Side-chain swaps in a minibinder against an IclR-ED domain protein

The target is an IclR-ED domain-containing protein from Paralcaligenes ureilyticus.

Target sequence: MRYLTVFIALADRDEMVYLASVRLGSRTSVRTVMPGQRIPMDSTSLGRAWLSTLSVEQRASLFELFRLRHPRHWDAIKEEIDSAIAGVHTLGYCAASWLPNVVALATPVVLGGDGGYALNVSVTTDEPIEGAVARLRGPLLVLAERIRAAPDFIPHKGRH

Starting binder sequence: DYFYFSLDKEEKEEIKKFLKYLKEKEKNPNNSDYFKKPLVVLKETVSVFLDEESYNYFKKYFK

Co-folded model of the target and the binder:
Amino acid sequence: MRYLTVFIALADRDEMVYLASVRLGSRTSVRTVMPGQRIPMDSTSLGRAWLSTLSVEQRASLFELFRLRHPRHWDAIKEEIDSAIAGVHTLGYCAASWLPNVVALATPVVLGGDGGYALNVSVTTDEPIEGAVARLRGPLLVLAERIRAAPDFIPHKGRH
Amino acid sequence: DYFYFSLDKEEKEEIKKFLKYLKEKEKNPNNSDYFKKPLVVLKETVSVFLDEESYNYFKKYFK
Repeated sequence: MRYLTVFIALADRDEMVYLASVRLGSRTSVRTVMPGQRIPMDSTSLGRAWLSTLSVEQRASLFELFRLRHPRHWDAIKEEIDSAIAGVHTLGYCAASWLPNVVALATPVVLGGDGGYALNVSVTTDEPIEGAVARLRGPLLVLAERIRAAPDFIPHKGRH
Repeated sequence: DYFYFSLDKEEKEEIKKFLKYLKEKEKNPNNSDYFKKPLVVLKETVSVFLDEESYNYFKKYFK
């Protein structure tokens, strides 16, 4: 296991916007992702974790936009979204592996009143996906809870 | 069980530089909310994923 990356993003309409990333390991870095950097909501684990927090009605409006954007691939994308939503609802997270030796887990960070964030932890590892998931799920959920409980993330006016 | 990372000297310097940057930007009231959330994410990430020695190095720079 060489390095680990944390991403956190918020929803803006039909996209996710990066807030921050932290990379630990062989090239440790911390940076605020460029303000306004946007990634797809429908095809990323971050976006799918966020979608799991929405009502059926809220998702239906977004799904129409996603369908129009990806008409040929929508059936497959929707199946992946539904699987991710089920994973968050039953396990607390959804998982993906889109590159060799990369395992990613995502979970929403739900805040009172304003919708919240999505958190992703990715690791580079030679171990099988099941082993990496077993080691990451606990730390992911601890991190999500610590962020959710942090005063600077609590949605109040005049917040310090 | 746990994912724990140790930081080498270069990695510690990179994070220290970024912490100084965030604390400097936080002094400007117009910017403070923009930089507080990334700082929280950094603090909590290192508290969860660094080994004790590496975390104790960072703890001094948080306050």

All structures and binding effects described here are computed predictions, plausible but unmeasured.

Candidate 1 makes the swaps F18I and P38E in the binder. F18, in helix 1, rests against target V30 and R31, and P38, in helix 2, against target L19, A20 and T32. Benchmarked against the starting binder, the variant ranks higher for predicted binding and becomes the working design. I18 meets target S29 and V30, while E38 forms a salt bridge with target R31. The charge pairing or the removal of a helical proline may help, but neither swap is tested alone.

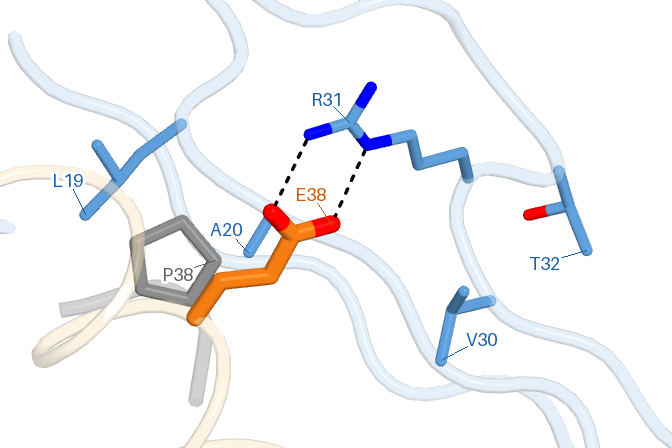
P38E beside target L19, A20 and R31, with the old side chain gray, the new one orange and target residues blue. Each close-up shows one of several predicted models, with close polar atoms joined by dashes; a bond that most other predictions lack is treated as absent in the text.

Candidate 2 carries Y2I and V41I. Y2, in the binder's N-terminal loop, contacts target P139, and V41, in helix 2, contacts target I8, A20 and F153. The swaps likely make the binder neither tighter nor looser, so the working design stands. I41 reaches target V22 and I147, but I2 only grazes target R135, so a gain may offset a loss.

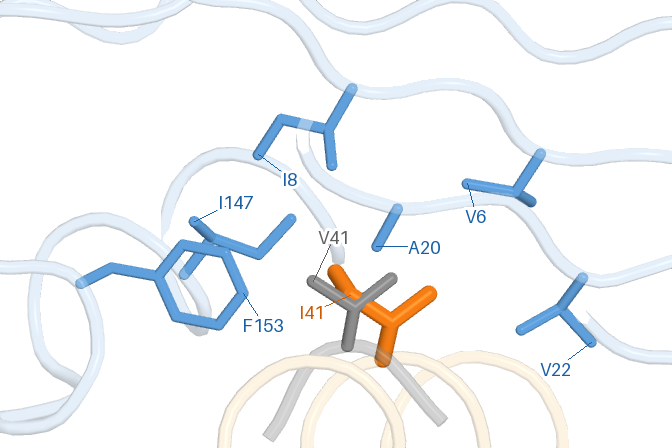
V41I among target I8, V22, I147 and F153.

Candidate 3 combines I18P and L42F. I18 lies against target S29 and V30, and L42, in helix 2, against target V22 and V30. Carrying both, the binder is expected to attach about as firmly as the working design, and neither is kept. P18 adds target T28 and F42 retains the leucine's partners, suggesting that both sites accept different nonpolar shapes.

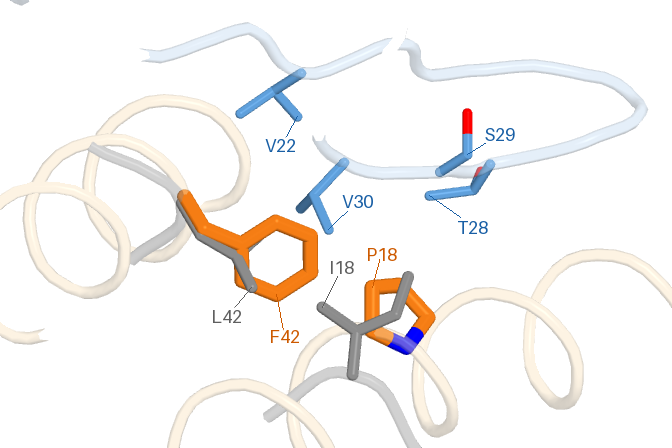
I18P and L42F near target V22, T28, S29 and V30.

Candidate 4 introduces E38F and V48P in helix 2. E38 pairs with target R31, and V48 sits against target P139, L143 and R146. Judged against the working design, the variant's predicted hold is far looser, and it is dropped. It cannot be placed reliably on the target, so its contacts are unknown. Proline may disrupt the helix, although F38 could share the blame.

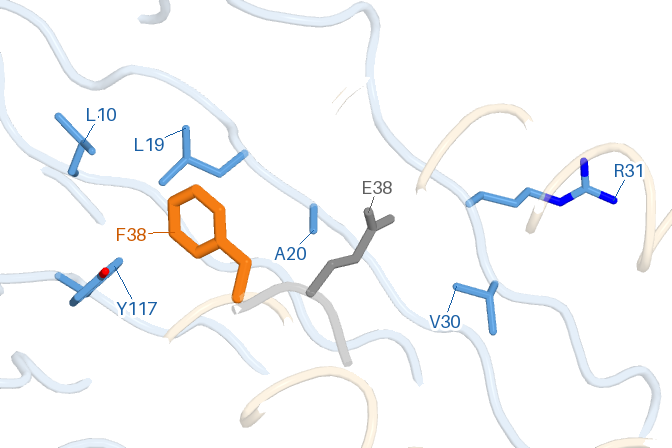
E38F near target L19, A20 and R31.

Candidate 5 makes the loop swaps F3Y and L7Y. F3 nestles against target V123, R135 and L136, while L7 skims target G25. Relative to the working design, the modelled interaction is neither stronger nor weaker, and both are set aside. Y3 hydrogen-bonds to target E127, and Y7 to target T28 and the G25 backbone. These bonds may merely replace bonds to water.

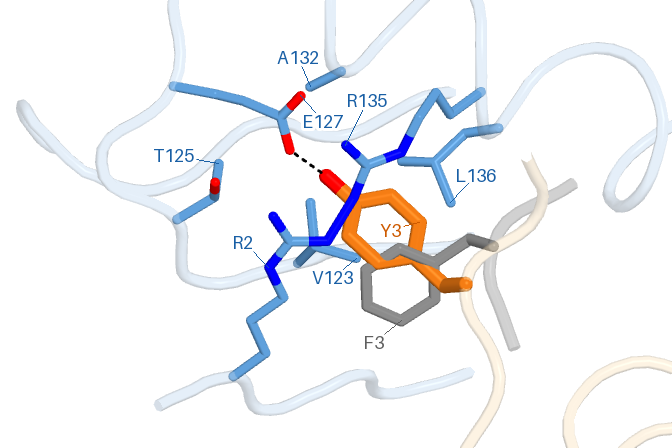
F3Y beside target V123, E127, R135 and L136.

Candidate 6 carries I18T and E44F. I18 touches target S29 and V30, and E44, in helix 2, forms a salt bridge with target R146. The variant ranks level with the working design for predicted binding and is not adopted. T18 keeps only target V30, while F44 lies against target R146, I147 and A150, perhaps making up for the lost charge pair.

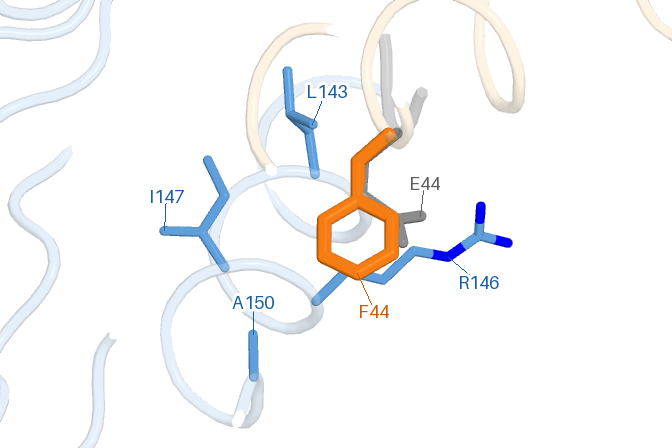
E44F beside target R146, I147 and A150.

Candidate 7 replaces two loop aromatics through F3V and F5M. F3 contacts target V123, R135 and L136, and F5 spans target R2, Y3, L4, L24 and G25. The binder is likely neither tighter nor looser, and the working design is unchanged. V3 retains only target R135, and M5 keeps target Y3, L4 and L24. The reduced contact does not explain the even result.

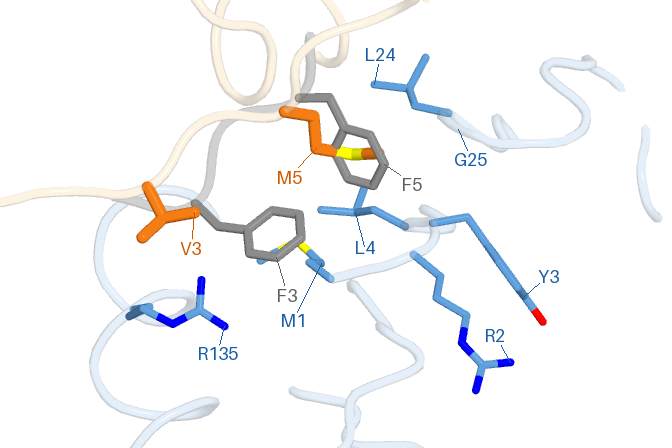
F5M and F3V near target Y3, L4, L24 and R135.

Candidate 8 combines D1S and F58L. The N-terminal D1 brushes target R135, and F58, in helix 3, has no lasting target contact. With these swaps, the binder is predicted to attach more firmly, and this becomes the working design. S1 only grazes target A134 and R135, and L58 stays off the interface. Elsewhere, binder K37 gains a hydrogen bond to the target D152 backbone, but the contacts offer no clear explanation.

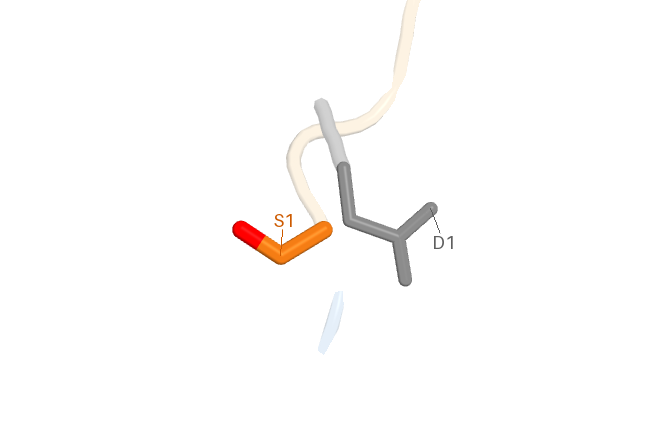
D1S, with no target residue near enough to be drawn.

Candidate 9 introduces Y4K and K12L. Y4, in the loop, lightly touches target R135, and K12, in helix 1, has no consistent partner. The variant's computed hold is neither firmer nor looser than the working design's, so it is not kept. Neither new side chain settles against the target, which probably explains the indifference.

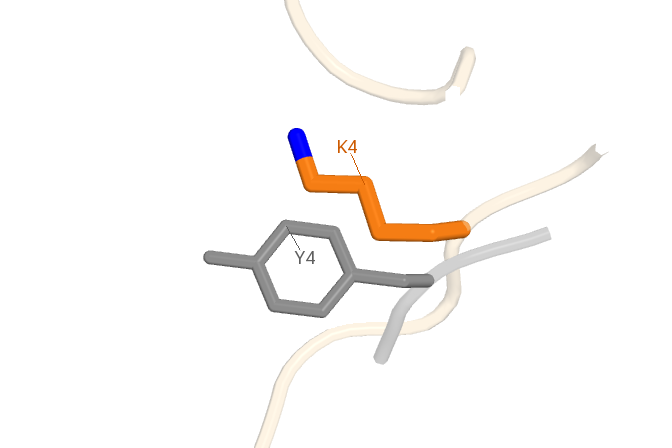
Y4K, with no target residue within drawing range.

Candidate 10 carries E26K, in helix 1, and N30K, in the following loop. Neither original residue engages the target steadily. The predicted interaction is about as strong as before, and the working design remains. Both lysines also stay clear of the target, so added positive charge here appears to matter little.

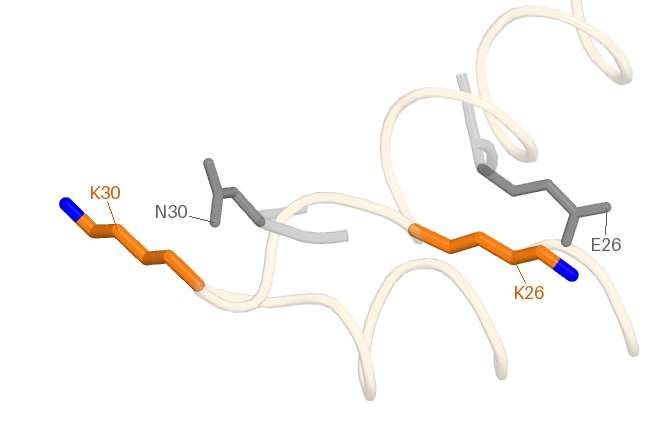
E26K and N30K, with no target residue close enough to appear.

Candidate 11 makes E44Y and L50F. E44 pairs with target R146, and L50, just past helix 2, touches target L24. Benchmarked against the working design, the variant ranks lower for predicted binding and is discarded. Y44 contacts target R146 without a salt bridge, F50 still meets target L24, and binder F3 loses target L4 and V123. Since candidate 6 tolerates losing that bridge, added bulk at either position may be the cause.

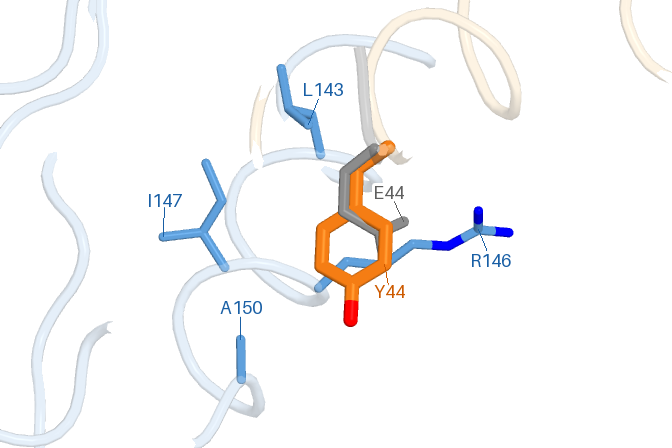
E44Y near target L143, R146 and I147.

Candidate 12 combines F5Y and F49I. F5 covers target R2, Y3, L4, L24 and G25, and F49, in helix 2, reaches target L4, V121 and P139. The pair likely makes a looser binder than the working design and is dropped. Y5 hydrogen-bonds to the backbone of target R2 and G25, but I49 keeps only target L4. The shorter side chain may underfill this hydrophobic site, though its effect is not isolated.

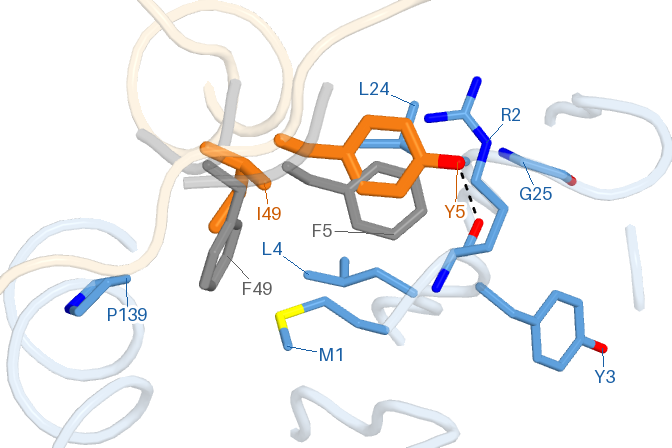
F5Y and F49I near target R2, L4, G25 and P139.

Candidate 13 introduces S1T and E38L. S1 skims target A134 and R135, and E38 pairs with target R31. The binder is expected to attach with roughly equal firmness, leaving the working design in place. T1 behaves like serine, and L38 turns to target A20. The salt bridge therefore seems replaceable by nonpolar contact.

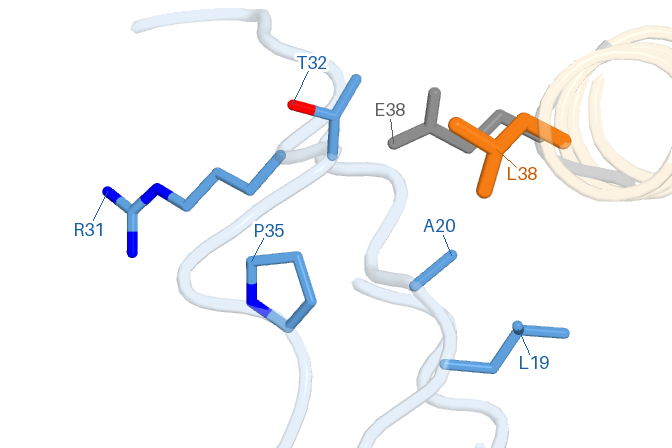
E38L near target A20 and R31.

Candidate 14 carries F3Y and E38Q. F3 contacts target L4, V123, R135 and L136, with a backbone hydrogen bond to R135, while E38 pairs with target R31. Judged against the working design, the modelled hold is neither firmer nor looser, and neither swap is retained. Y3 loses the backbone bond and target L4 but again bonds to target E127, and Q38 bonds to the target L19 backbone. These exchanges may roughly cancel.

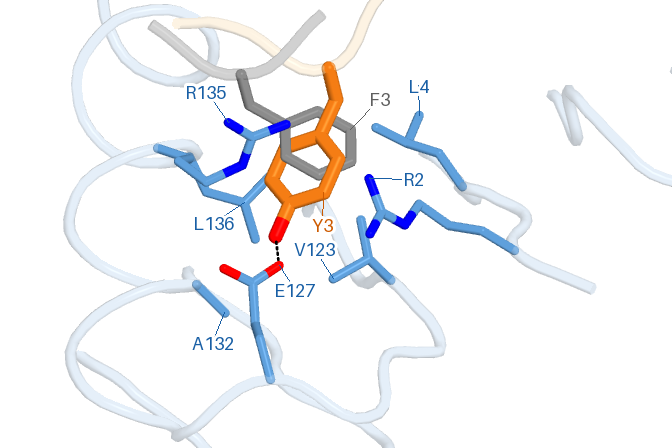
F3Y beside target L4, V123, E127 and R135.

Candidate 15 makes F35G and E38W in helix 2. F35 grazes target R31, the salt-bridge partner of E38. Relative to the working design, the swaps make the predicted interaction weaker and are rejected. G35 loses touch with the target, while W38 meets target A20, V30 and P35 and bonds to the target S21 backbone. Glycine may loosen the helix, or position 38 may suit large rings poorly, which would also fit candidate 4.

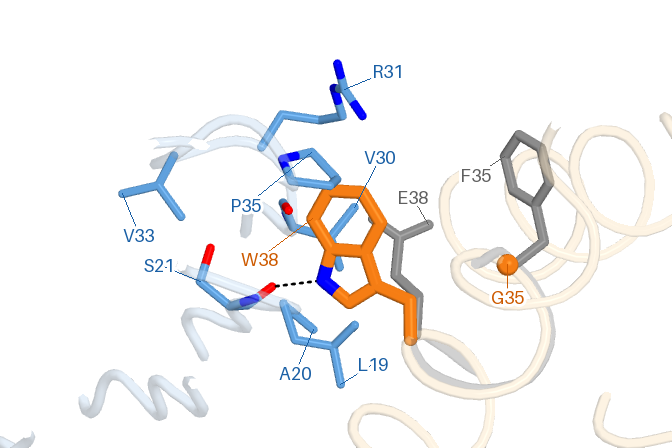
E38W and F35G near target A20, S21, V30 and P35.

Candidate 16 combines Y4K and E26K. Y4 brushes target R135, and E26 has no regular partner. The variant ranks about equally with the working design for predicted binding and is set aside. Neither lysine engages the target, consistent with both positions being peripheral.

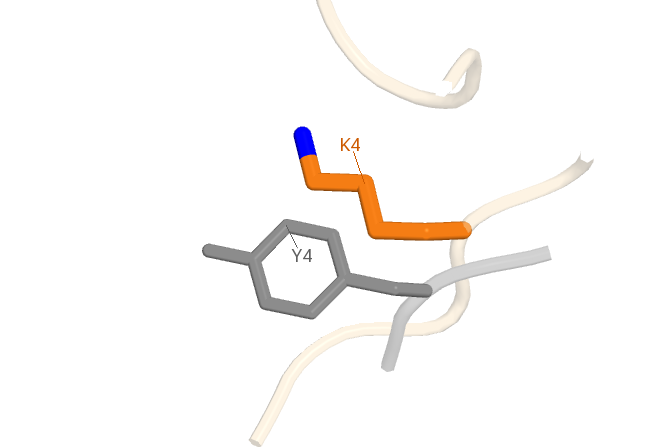
Y4K, with no target residue near enough to be shown.

Candidate 17 introduces S1M and E11N. S1 lightly touches target A134 and R135, and E11, in helix 1, forms a salt bridge with target R2 and contacts target G25. The swaps likely make the binder far looser than the working design and are discarded. Neither new residue holds a contact, the binder shifts, and its F3 loses target L4 and V123. The N-terminal loop may be dislodged, but which swap is responsible is unresolved.

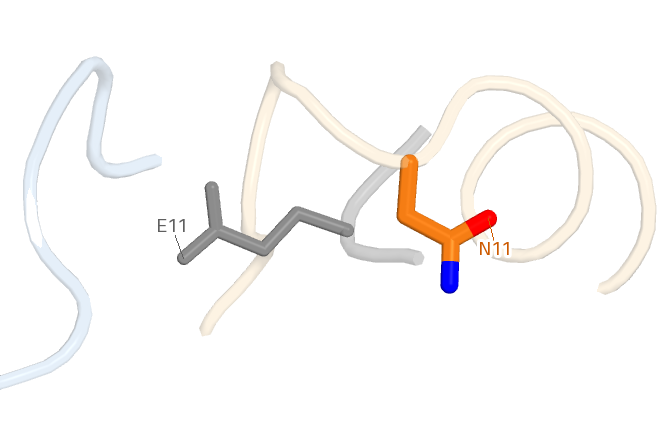
E11N, with the old binder laid onto the new pose and no target residue close enough to be drawn.

Candidate 18 carries E11R and F35Y. E11 pairs with target R2, and F35 skims target R31. The binder is predicted to attach about as firmly as the working design, which stays. R11 moves to target R27, and Y35 still grazes target R31. Since charge reversal is tolerated, the lost salt bridge alone is unlikely to explain candidate 17.

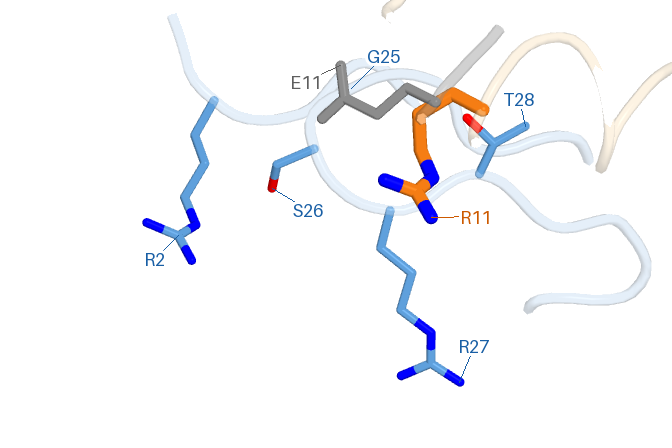
E11R near target R2, G25 and R27.

Candidate 19 makes S47Q and V48D in helix 2. S47 brushes target R146, and V48 lies against target P139, L143 and R146. Judged against the working design, the predicted hold is looser, and the variant is dropped. Q47 contacts target R146, while D48 forms a salt bridge with it and bonds to the target L143 backbone but loses target P139. Placing a charge on this largely nonpolar patch probably costs more than the new bonds return.

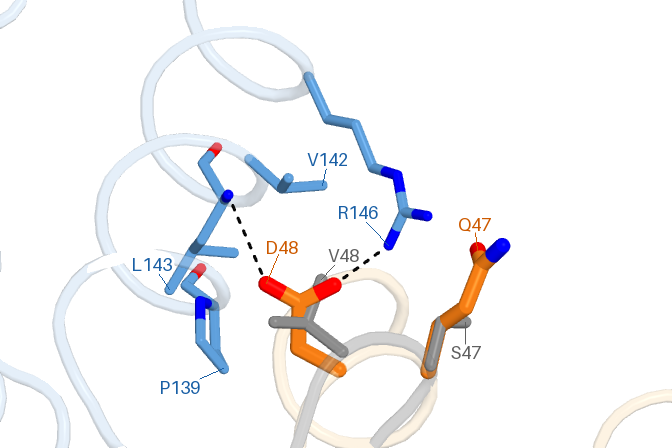
V48D and S47Q near target P139, L143 and R146.

The best design is candidate 8, which carries D1S, F18I, P38E and F58L. It ranks far above the starting binder for predicted binding, and its interface is modelled with confidence.

Final binder sequence: SYFYFSLDKEEKEEIKKILKYLKEKEKNPNNSDYFKKELVVLKETVSVFLDEESYNYLKKYFK

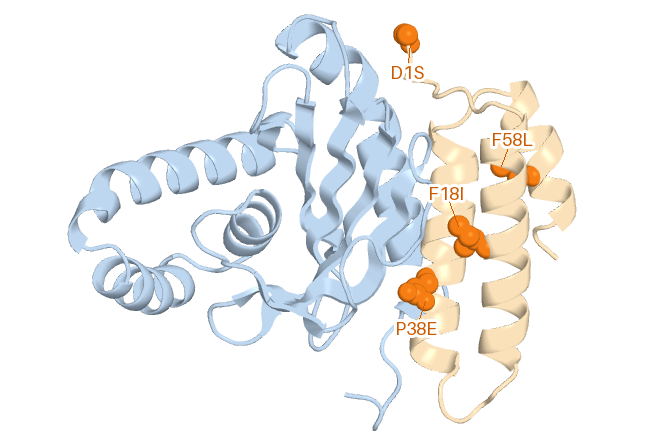
The final complex, with the target pale blue, the binder pale orange and side chains that differ from the start as orange spheres.

The predictions favor a nonpolar face on binder helix 2, with V41, L42, V48 and F49 covering target V22, F153, P139, L143, L4 and V121. Valine at 48 and phenylalanine at 49 appear most worth preserving, although every change there comes paired with another. In the N-terminal loop, binder F3 meets target V123, R135 and L136, and binder F5 meets target L4 and L24, with smaller hydrophobic residues tolerated at both. Binder position 18, facing target T28 to V30, accepts compact side chains. Binder glutamates 11, 38 and 44 pair with target R2, R31 and R146, yet each can be replaced in some candidate without predicted loss, and extra hydrogen bonds bring no evident gain.

The predictions disfavor the combinations that put proline or aspartate at binder position 48, a large ring at 38, glycine at 35 or isoleucine at 49, as well as the pairs E44Y with L50F and S1M with E11N.